The target is a DUF448 domain-containing protein from an Actinomycetota bacterium; the sequence shown may be only one domain of it.

Target sequence: MTSSADLSASPTRTCVGCRTAAPQNQLLRVVLIADAVVPDLQLRQSGRGAYLHRSTACIDRAIQRRSLNRALQAQSQLNYDQLLALTSSFISPQA

Starting binder sequence: QNNWKEVGGVNAPEKEAKELYEYLKKNIPKDKDLLLQLEPAKIYGKPLWVVELFVKDKKLAKKAEKEFDKMVDEFEALMKARQ

Here is the predicted structure of the unmutated complex.
Amino acid sequence: MTSSADLSASPTRTCVGCRTAAPQNQLLRVVLIADAVVPDLQLRQSGRGAYLHRSTACIDRAIQRRSLNRALQAQSQLNYDQLLALTSSFISPQA
Amino acid sequence: QNNWKEVGGVNAPEKEAKELYEYLKKNIPKDKDLLLQLEPAKIYGKPLWVVELFVKDKKLAKKAEKEFDKMVDEFEALMKARQ
């Protein structure tokens, strides 16, 4: 019996910001805990998740277009503080 | 109890949100199973507004989502041309 675990080690997911697919290991997973969008950096959190490129453009687009509300099935206003705190570590796009 | 499903939305400053709302109101067919809403919200700790489209019929959700996103893209292009 050959292991197929290696072939599924980085499944393809769609970034909810730009709506393009990428391997999961190239994306930031986020989950909803209460009303907060919480980064799941070690891919350990159970439950429904959403995926985003690690870029301010994709995060801002997802917030603007309310893509996380749909993907996480939020019932209330989302708190983005933790997600936005990570953006200071991203490379800024050139103007 | 709540059978309405959000299929699209935009968080924006008041002027942009109200203009988008009027644009969508003109371009979305009147239908008892579609609900377009505009309401104030607090995003990023900022006072913003939210435009949302809901559907009652789940079979319409994918089509409505695509149409909503297309119309918002069209609106954004019009606003950019106005600059």

The structures and effects described here are all computed by a structural model; they are likely, but no experiment has verified them.

The first step starts from the sequence above, which serves as the parent. If asparagine 11 to tryptophan and glutamate 65 to glycine are engineered into this binder together, the target is predicted to find it a much looser partner. In the parent, Asn11, on the binder's first strand, hydrogen-bonds through its side chain to the backbone of the target's Ile63, shares a backbone-to-backbone hydrogen bond with the target's Gln64, and both hydrogen-bonds to and lies against the target's Arg66. Trp11 keeps the backbone pairing and rests on the target's Ile63, Arg66 and Tyr80, but the side chain's hydrogen bonds are gone. Glu65, on the binder's second helix, forms a salt bridge with the target's Arg70, whereas Gly65 has no side chain to offer and hardly meets that arginine. The lost polar and charged contacts may outweigh the added aromatic surface, though the pair cannot be separated. The parent is unchanged.

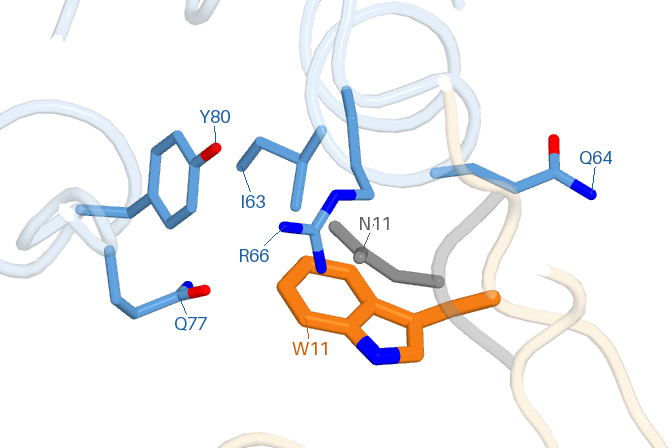
Close-up of asparagine 11 to tryptophan, with the old side chain in gray, the new one in orange, and the target's Ile63, Gln64, Arg66, Gln77 and Tyr80 in blue. In every panel, a dashed line is a polar contact in that particular model; the text follows the consensus of the predictions, so the two can differ.

The second step makes two changes on the first strand: glutamate 6 to asparagine and asparagine 11 to tyrosine. For this variant on the binder, predicted affinity is decreased relative to the parent. Glu6 forms a salt bridge with the target's Arg66; Asn6, which is uncharged, makes only slight contact with it. Tyr11 keeps backbone hydrogen bonding to the target's Gln64 and lies against Gln64 and Arg66, but loses the side-chain hydrogen bond to the backbone of Ile63 and the hydrogen bond to Arg66. Losing a negative charge beside an arginine is a plausible part of the cost, but the two changes came together and neither can be blamed alone. The parent stays in place.

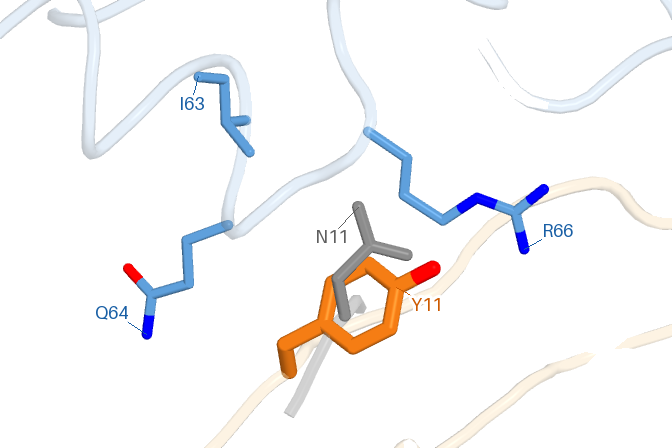
Close-up of asparagine 11 to tyrosine, with the target's Ile63, Gln64 and Arg66.

Should glutamate 6 to lysine be adopted, the target is expected to be held far more weakly. This step changes one residue only. Glu6 pairs its negative charge with the target's Arg66, and lysine reverses that charge. The model gives no reliable placement for Lys6, so its new contacts cannot be described. The likely reason is simple: two positive side chains repel where two opposite ones had attracted. The change is not carried forward.

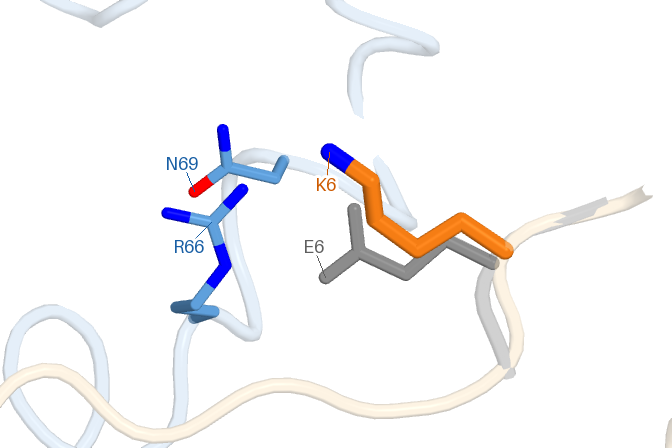
Close-up of glutamate 6 to lysine, with the variant laid onto the earlier design's pose and the target's Arg66 and Asn69 drawn.

Glutamate 6 to alanine with valine 10 to glutamate, both on the first strand, is predicted to weaken binding greatly. In the parent, Glu6 holds its salt bridge to the target's Arg66, while Val10 only grazes the target's Gln64, Arg65 and Arg66. Neither Ala6 nor Glu10 is placed reliably in the new model. Alanine cannot replace the charge lost at position 6, which may contribute. A new negative charge at position 10, near two arginines, does not rescue the design, but the pairing hides what each change does by itself. The parent remains as before.

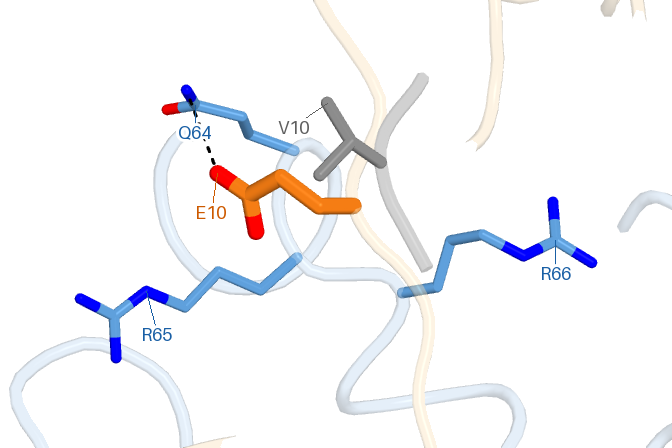
Close-up of valine 10 to glutamate, with the target's Gln64, Arg65 and Arg66.

The next step combines valine 7 to isoleucine, on the first strand, with tyrosine 44 to methionine, in a loop. The predicted annotation for the pair is affinity-enhancing, by a clear margin. Position 7 meets the target through its backbone, which hydrogen-bonds to Arg70, and Ile7 preserves that bond. Tyr44 rests on the target's Ile63 and Leu84; Met44 covers both and also reaches Tyr80. Elsewhere, the binder's Asp69 gains a salt bridge with the target's Arg19. The wider nonpolar contact of methionine may help, but the credit belongs to the pair, since neither change is tested alone. Both are carried forward, and the parent now has Ile7 and Met44.

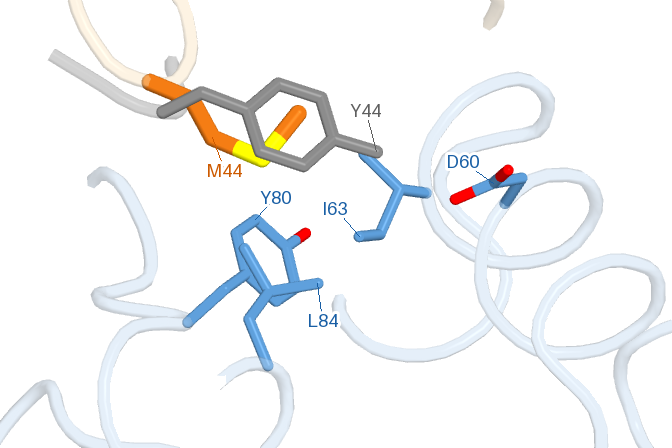
Close-up of tyrosine 44 to methionine, with the target's Asp60, Ile63, Tyr80 and Leu84.

Relative to the new parent, lysine 5 to isoleucine with valine 72 to lysine seems, in the model, to strongly disfavor complex formation with the target. Lys5, on the first strand, has no steady contact with the target. Val72, on the second helix, lies against the target's Arg65. Neither new side chain is confidently placed. Setting a positive lysine where a neutral valine had met an arginine is a reasonable suspect, although the change at position 5 came with it. Neither change is kept.

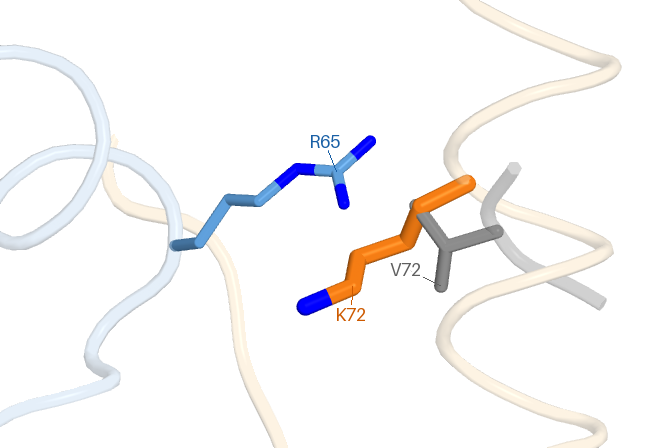
Close-up of valine 72 to lysine, with the target's Arg65.

If glutamate 76 to tyrosine is engineered into this binder, the target is predicted to find it a looser partner. Glu76, on the second helix, forms salt bridges with the target's Arg61 and Arg65. Tyr76 gives up both and hydrogen-bonds to the target's Gln64 instead. A neutral side chain cannot balance the two positive charges, and one hydrogen bond seems not to make up for that. Glu76 stays in the parent.

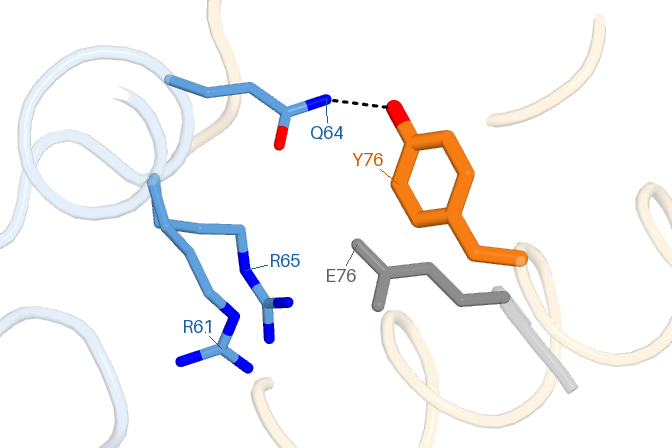
Close-up of glutamate 76 to tyrosine, with the target's Arg61, Gln64 and Arg65.

For the variant asparagine 11 to glutamine on the binder, predicted affinity is greatly decreased relative to the parent. The chemistry is almost the same, since both side chains end in an amide, but glutamine is one carbon longer. Gln11 keeps the backbone-to-backbone hydrogen bond with the target's Gln64 and rests on Ile63 and Gln64, yet it loses the hydrogen bonds to Arg66 and to the backbone of Ile63. Away from the change, the binder's Met44 loses its contact with Ile63, and Asp69 loses its backbone hydrogen bond to Arg65 and its salt bridge with Arg70. Because this change stands alone, it suggests that the length of the side chain matters here, not just its polarity. Asn11 is retained.

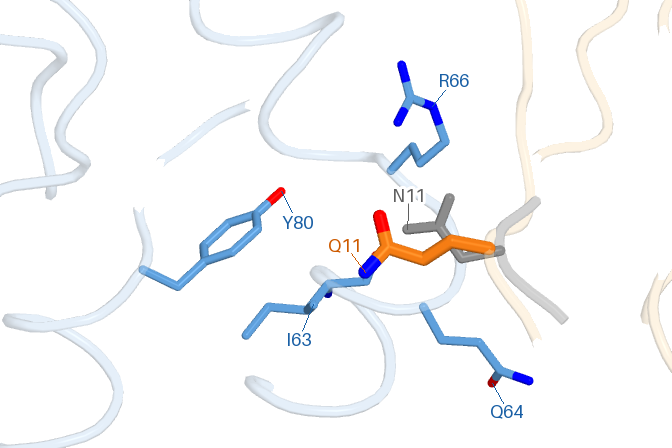
Close-up of asparagine 11 to glutamine, with the target's Ile63, Gln64, Arg66 and Tyr80.

Should isoleucine 43 to leucine and aspartate 69 to glutamate be adopted together, the target is expected to be held much more weakly. In the parent, Ile43, on the second strand, has only light contact with the target's Ile63 and Gln77; Leu43 sits more fully on Ile63 and Tyr80. Asp69, on the second helix, bridges to the target's Arg19 and Arg70 and hydrogen-bonds through its backbone to Arg65. Glu69 bridges to Arg19 and Arg65, but loses Arg70 and the backbone bond. Asn11's hydrogen bond to Arg66 and Met44's contact with Ile63 also disappear. The longer acid may suit this spot less well, but the change at position 43 leaves that unproven. The parent is kept.

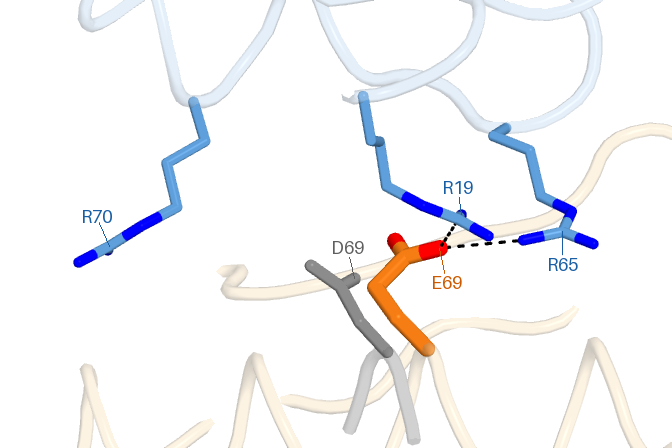
Close-up of aspartate 69 to glutamate, with the target's Arg19, Arg65 and Arg70.

Asparagine 11 to phenylalanine with glutamate 76 to aspartate is predicted to weaken binding severely. The parent's Asn11 makes its hydrogen bonds to the target's Ile63, Gln64 and Arg66, and Glu76 its salt bridges to Arg61 and Arg65. The model places neither Phe11 nor Asp76 reliably. Phenylalanine's side chain cannot hydrogen-bond as asparagine's does, which offers one likely reason. Aspartate keeps the negative charge on a shorter side chain, and its own effect cannot be judged from this step. Both changes are dropped.

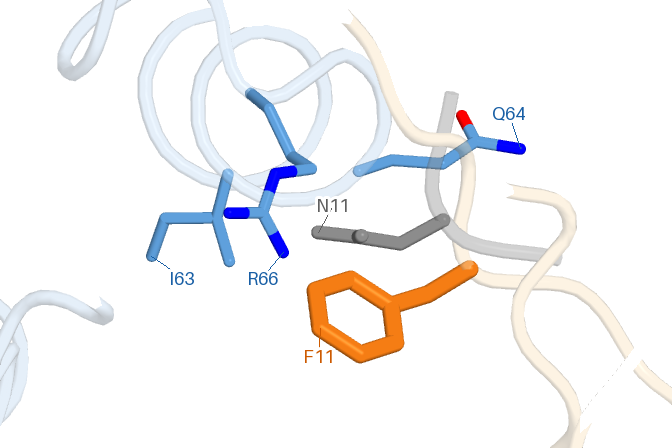
Close-up of asparagine 11 to phenylalanine, with the target's Ile63, Gln64 and Arg66.

The predicted annotation for glutamate 76 to leucine is affinity-reducing, and strongly so. Here position 76 changes alone. The salt bridges from Glu76 to the target's Arg61 and Arg65 vanish, and Leu76 makes only faint contact with Arg65. The binder also loses the backbone hydrogen bond from Ile7 to Arg70 and the contacts of Met44 with Ile63 and Tyr80. A nonpolar side chain offers nothing to pair with the arginines' charge, which is the probable cause. Glu76 stays.

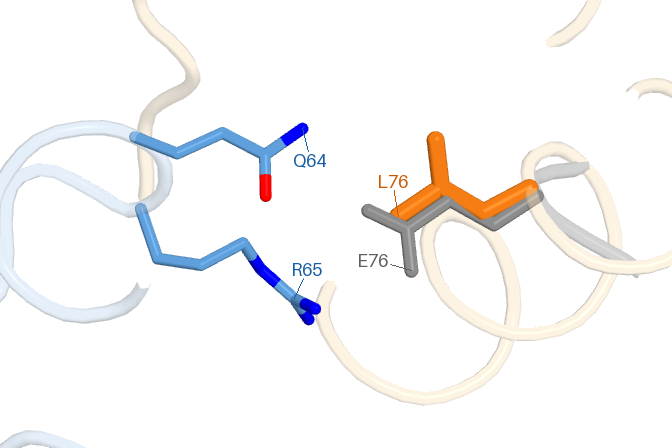
Close-up of glutamate 76 to leucine, with the old binder laid onto the new pose and the target's Gln64 and Arg65 drawn.

Relative to the parent, aspartate 73 to valine seems, by prediction, to strongly disfavor complex formation with the target. Asp73, one helical turn before Glu76, forms salt bridges with the target's Arg19 and Arg65. Val73 has no charge and only skims Arg61 and Arg65. Two neighbors suffer as well: Asp69 loses its backbone hydrogen bond to Arg65, and Glu76 its salt bridge with the same residue. Removing a negative charge from among several arginines probably explains much of the loss. Asp73 is kept.

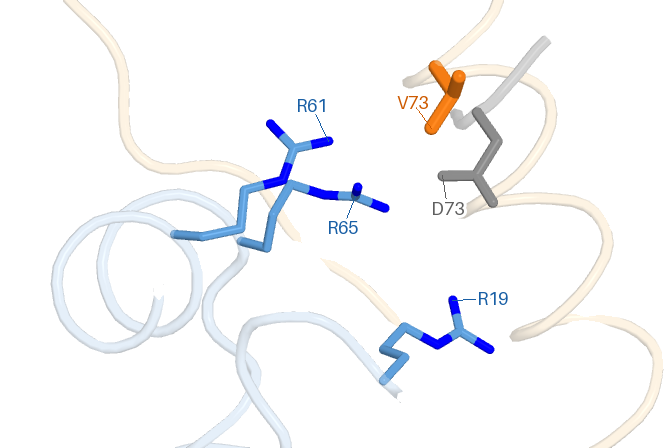
Close-up of aspartate 73 to valine, with the target's Arg19, Arg61 and Arg65.

If isoleucine 7 to tyrosine and valine 72 to aspartate are engineered into this binder, the target is predicted to find it a far looser partner. The parent's Ile7 hydrogen-bonds through its backbone to the target's Arg70, and Tyr7 still hydrogen-bonds to that residue. Val72 lies against the target's Arg65, and Asp72 instead forms salt bridges with Arg19 and Arg65. Asn11 gains contact with Gln64, while Glu65 loses its salt bridge with Arg70 and Asp69 its backbone bond to Arg65. The contacts at the changed positions look favorable and do not explain the size of the loss. An added negative charge near arginines is evidently no guarantee of improvement. The parent is unaltered.

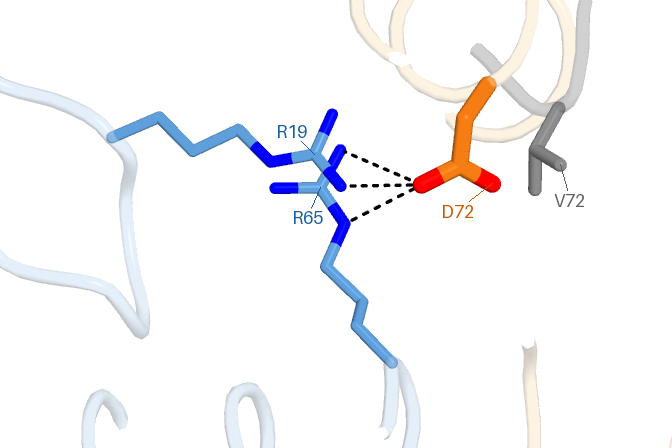
Close-up of valine 72 to aspartate, with the target's Arg19 and Arg65.

For the variant aspartate 73 to glutamate on the binder, predicted affinity is decreased relative to the parent. The charge is the same and the side chain one carbon longer, yet the salt bridges from Asp73 to the target's Arg19 and Arg65 are lost, and Glu73 makes only marginal contact with Arg61 and Arg65. Asp69's backbone hydrogen bond to Arg65 and Glu76's salt bridge with Arg65 go too. Size is the likely issue, since charge is unchanged. Asp73 remains.

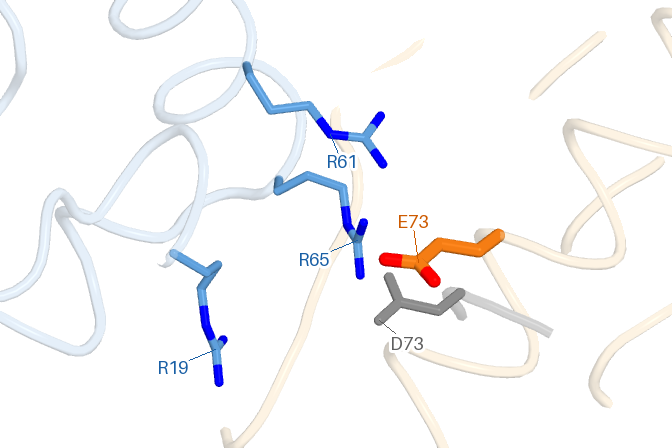
Close-up of aspartate 73 to glutamate, with the target's Arg19, Arg61 and Arg65.

Should glutamate 52 to glutamine be adopted, the target is expected to be held more tightly, by a clear margin. Glu52, on the third strand, forms a salt bridge with the target's Arg66. Gln52 is neutral and similar in size; it gives up the salt bridge but still lies against Arg66. Glu65 also loses its salt bridge with Arg70. These contacts do not explain a gain. At most, they suggest that the charge at position 52 is dispensable while Glu6 still pairs with Arg66. The change is carried forward, so the parent now has Ile7, Met44 and Gln52.

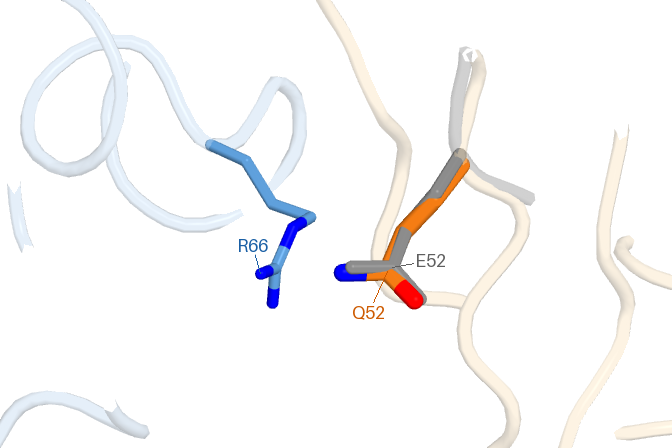
Close-up of glutamate 52 to glutamine, with the target's Arg66.

Valine 55 to phenylalanine, on the third strand, is predicted to have essentially no effect on binding. Neither Val55 nor Phe55 keeps any steady contact with the target, so the larger aromatic ring has nothing there to act on. The salt bridge between the binder's Glu65 and the target's Arg70 returns, but without a visible benefit. The change is not carried forward, and Val55 stays.

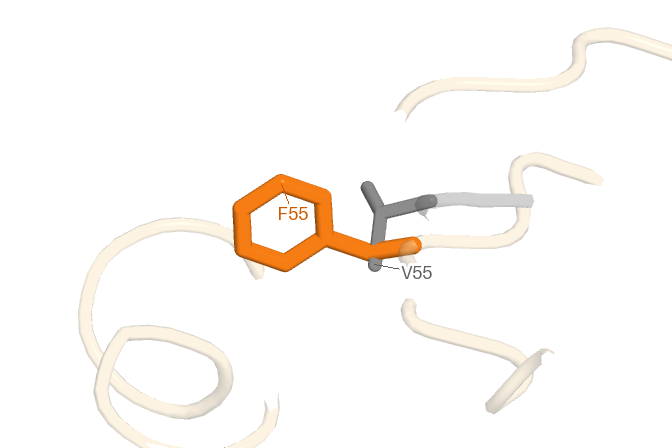
Close-up of valine 55 to phenylalanine, with no target residue close enough to be drawn.

The best design overall is therefore the parent from the glutamine 52 step. It differs from the starting binder by valine 7 to isoleucine, tyrosine 44 to methionine and glutamate 52 to glutamine, and it is predicted to bind far better than that starting point.

Final binder sequence: QNNWKEIGGVNAPEKEAKELYEYLKKNIPKDKDLLLQLEPAKIMGKPLWVVQLFVKDKKLAKKAEKEFDKMVDEFEALMKARQ

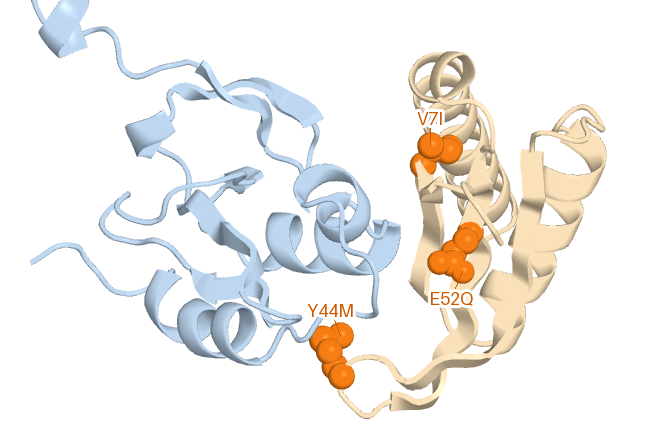
The whole final complex, with the target in pale blue, the binder in pale orange, and the side chains that differ from the start as orange spheres.

What this target wants, as far as the predictions go, follows from its arginines: Arg19, Arg61, Arg65, Arg66 and Arg70 all line the site. They favor acids on the binder, but only in particular places and sizes. Position 76 favors glutamate: tyrosine and leucine each lose ground alone, while aspartate was tried only beside another change. Position 73 favors aspartate over both valine and the longer glutamate. Position 69 carries an aspartate with several contacts, and glutamate there did poorly in company with a second change. Position 6 favors a negative charge; lysine is clearly disfavored, and asparagine and alanine fared badly in pairs.

Position 11 favors asparagine, whose small polar side chain reaches both Ile63 and Arg66. Glutamine alone is a large step down, and the three aromatic residues all appeared in losing pairs. Near Ile63, Tyr80 and Leu84, a flexible nonpolar side chain such as Met44 is favored, together with Ile7. Val72 is best left nonpolar, since lysine and aspartate both belonged to poor combinations. Position 52 favors neutral glutamine over glutamate, and position 55 appears indifferent. The predictions advise against placing positive charge beside the arginines, removing the acids at 73 and 76, or assuming that any extra acid will help.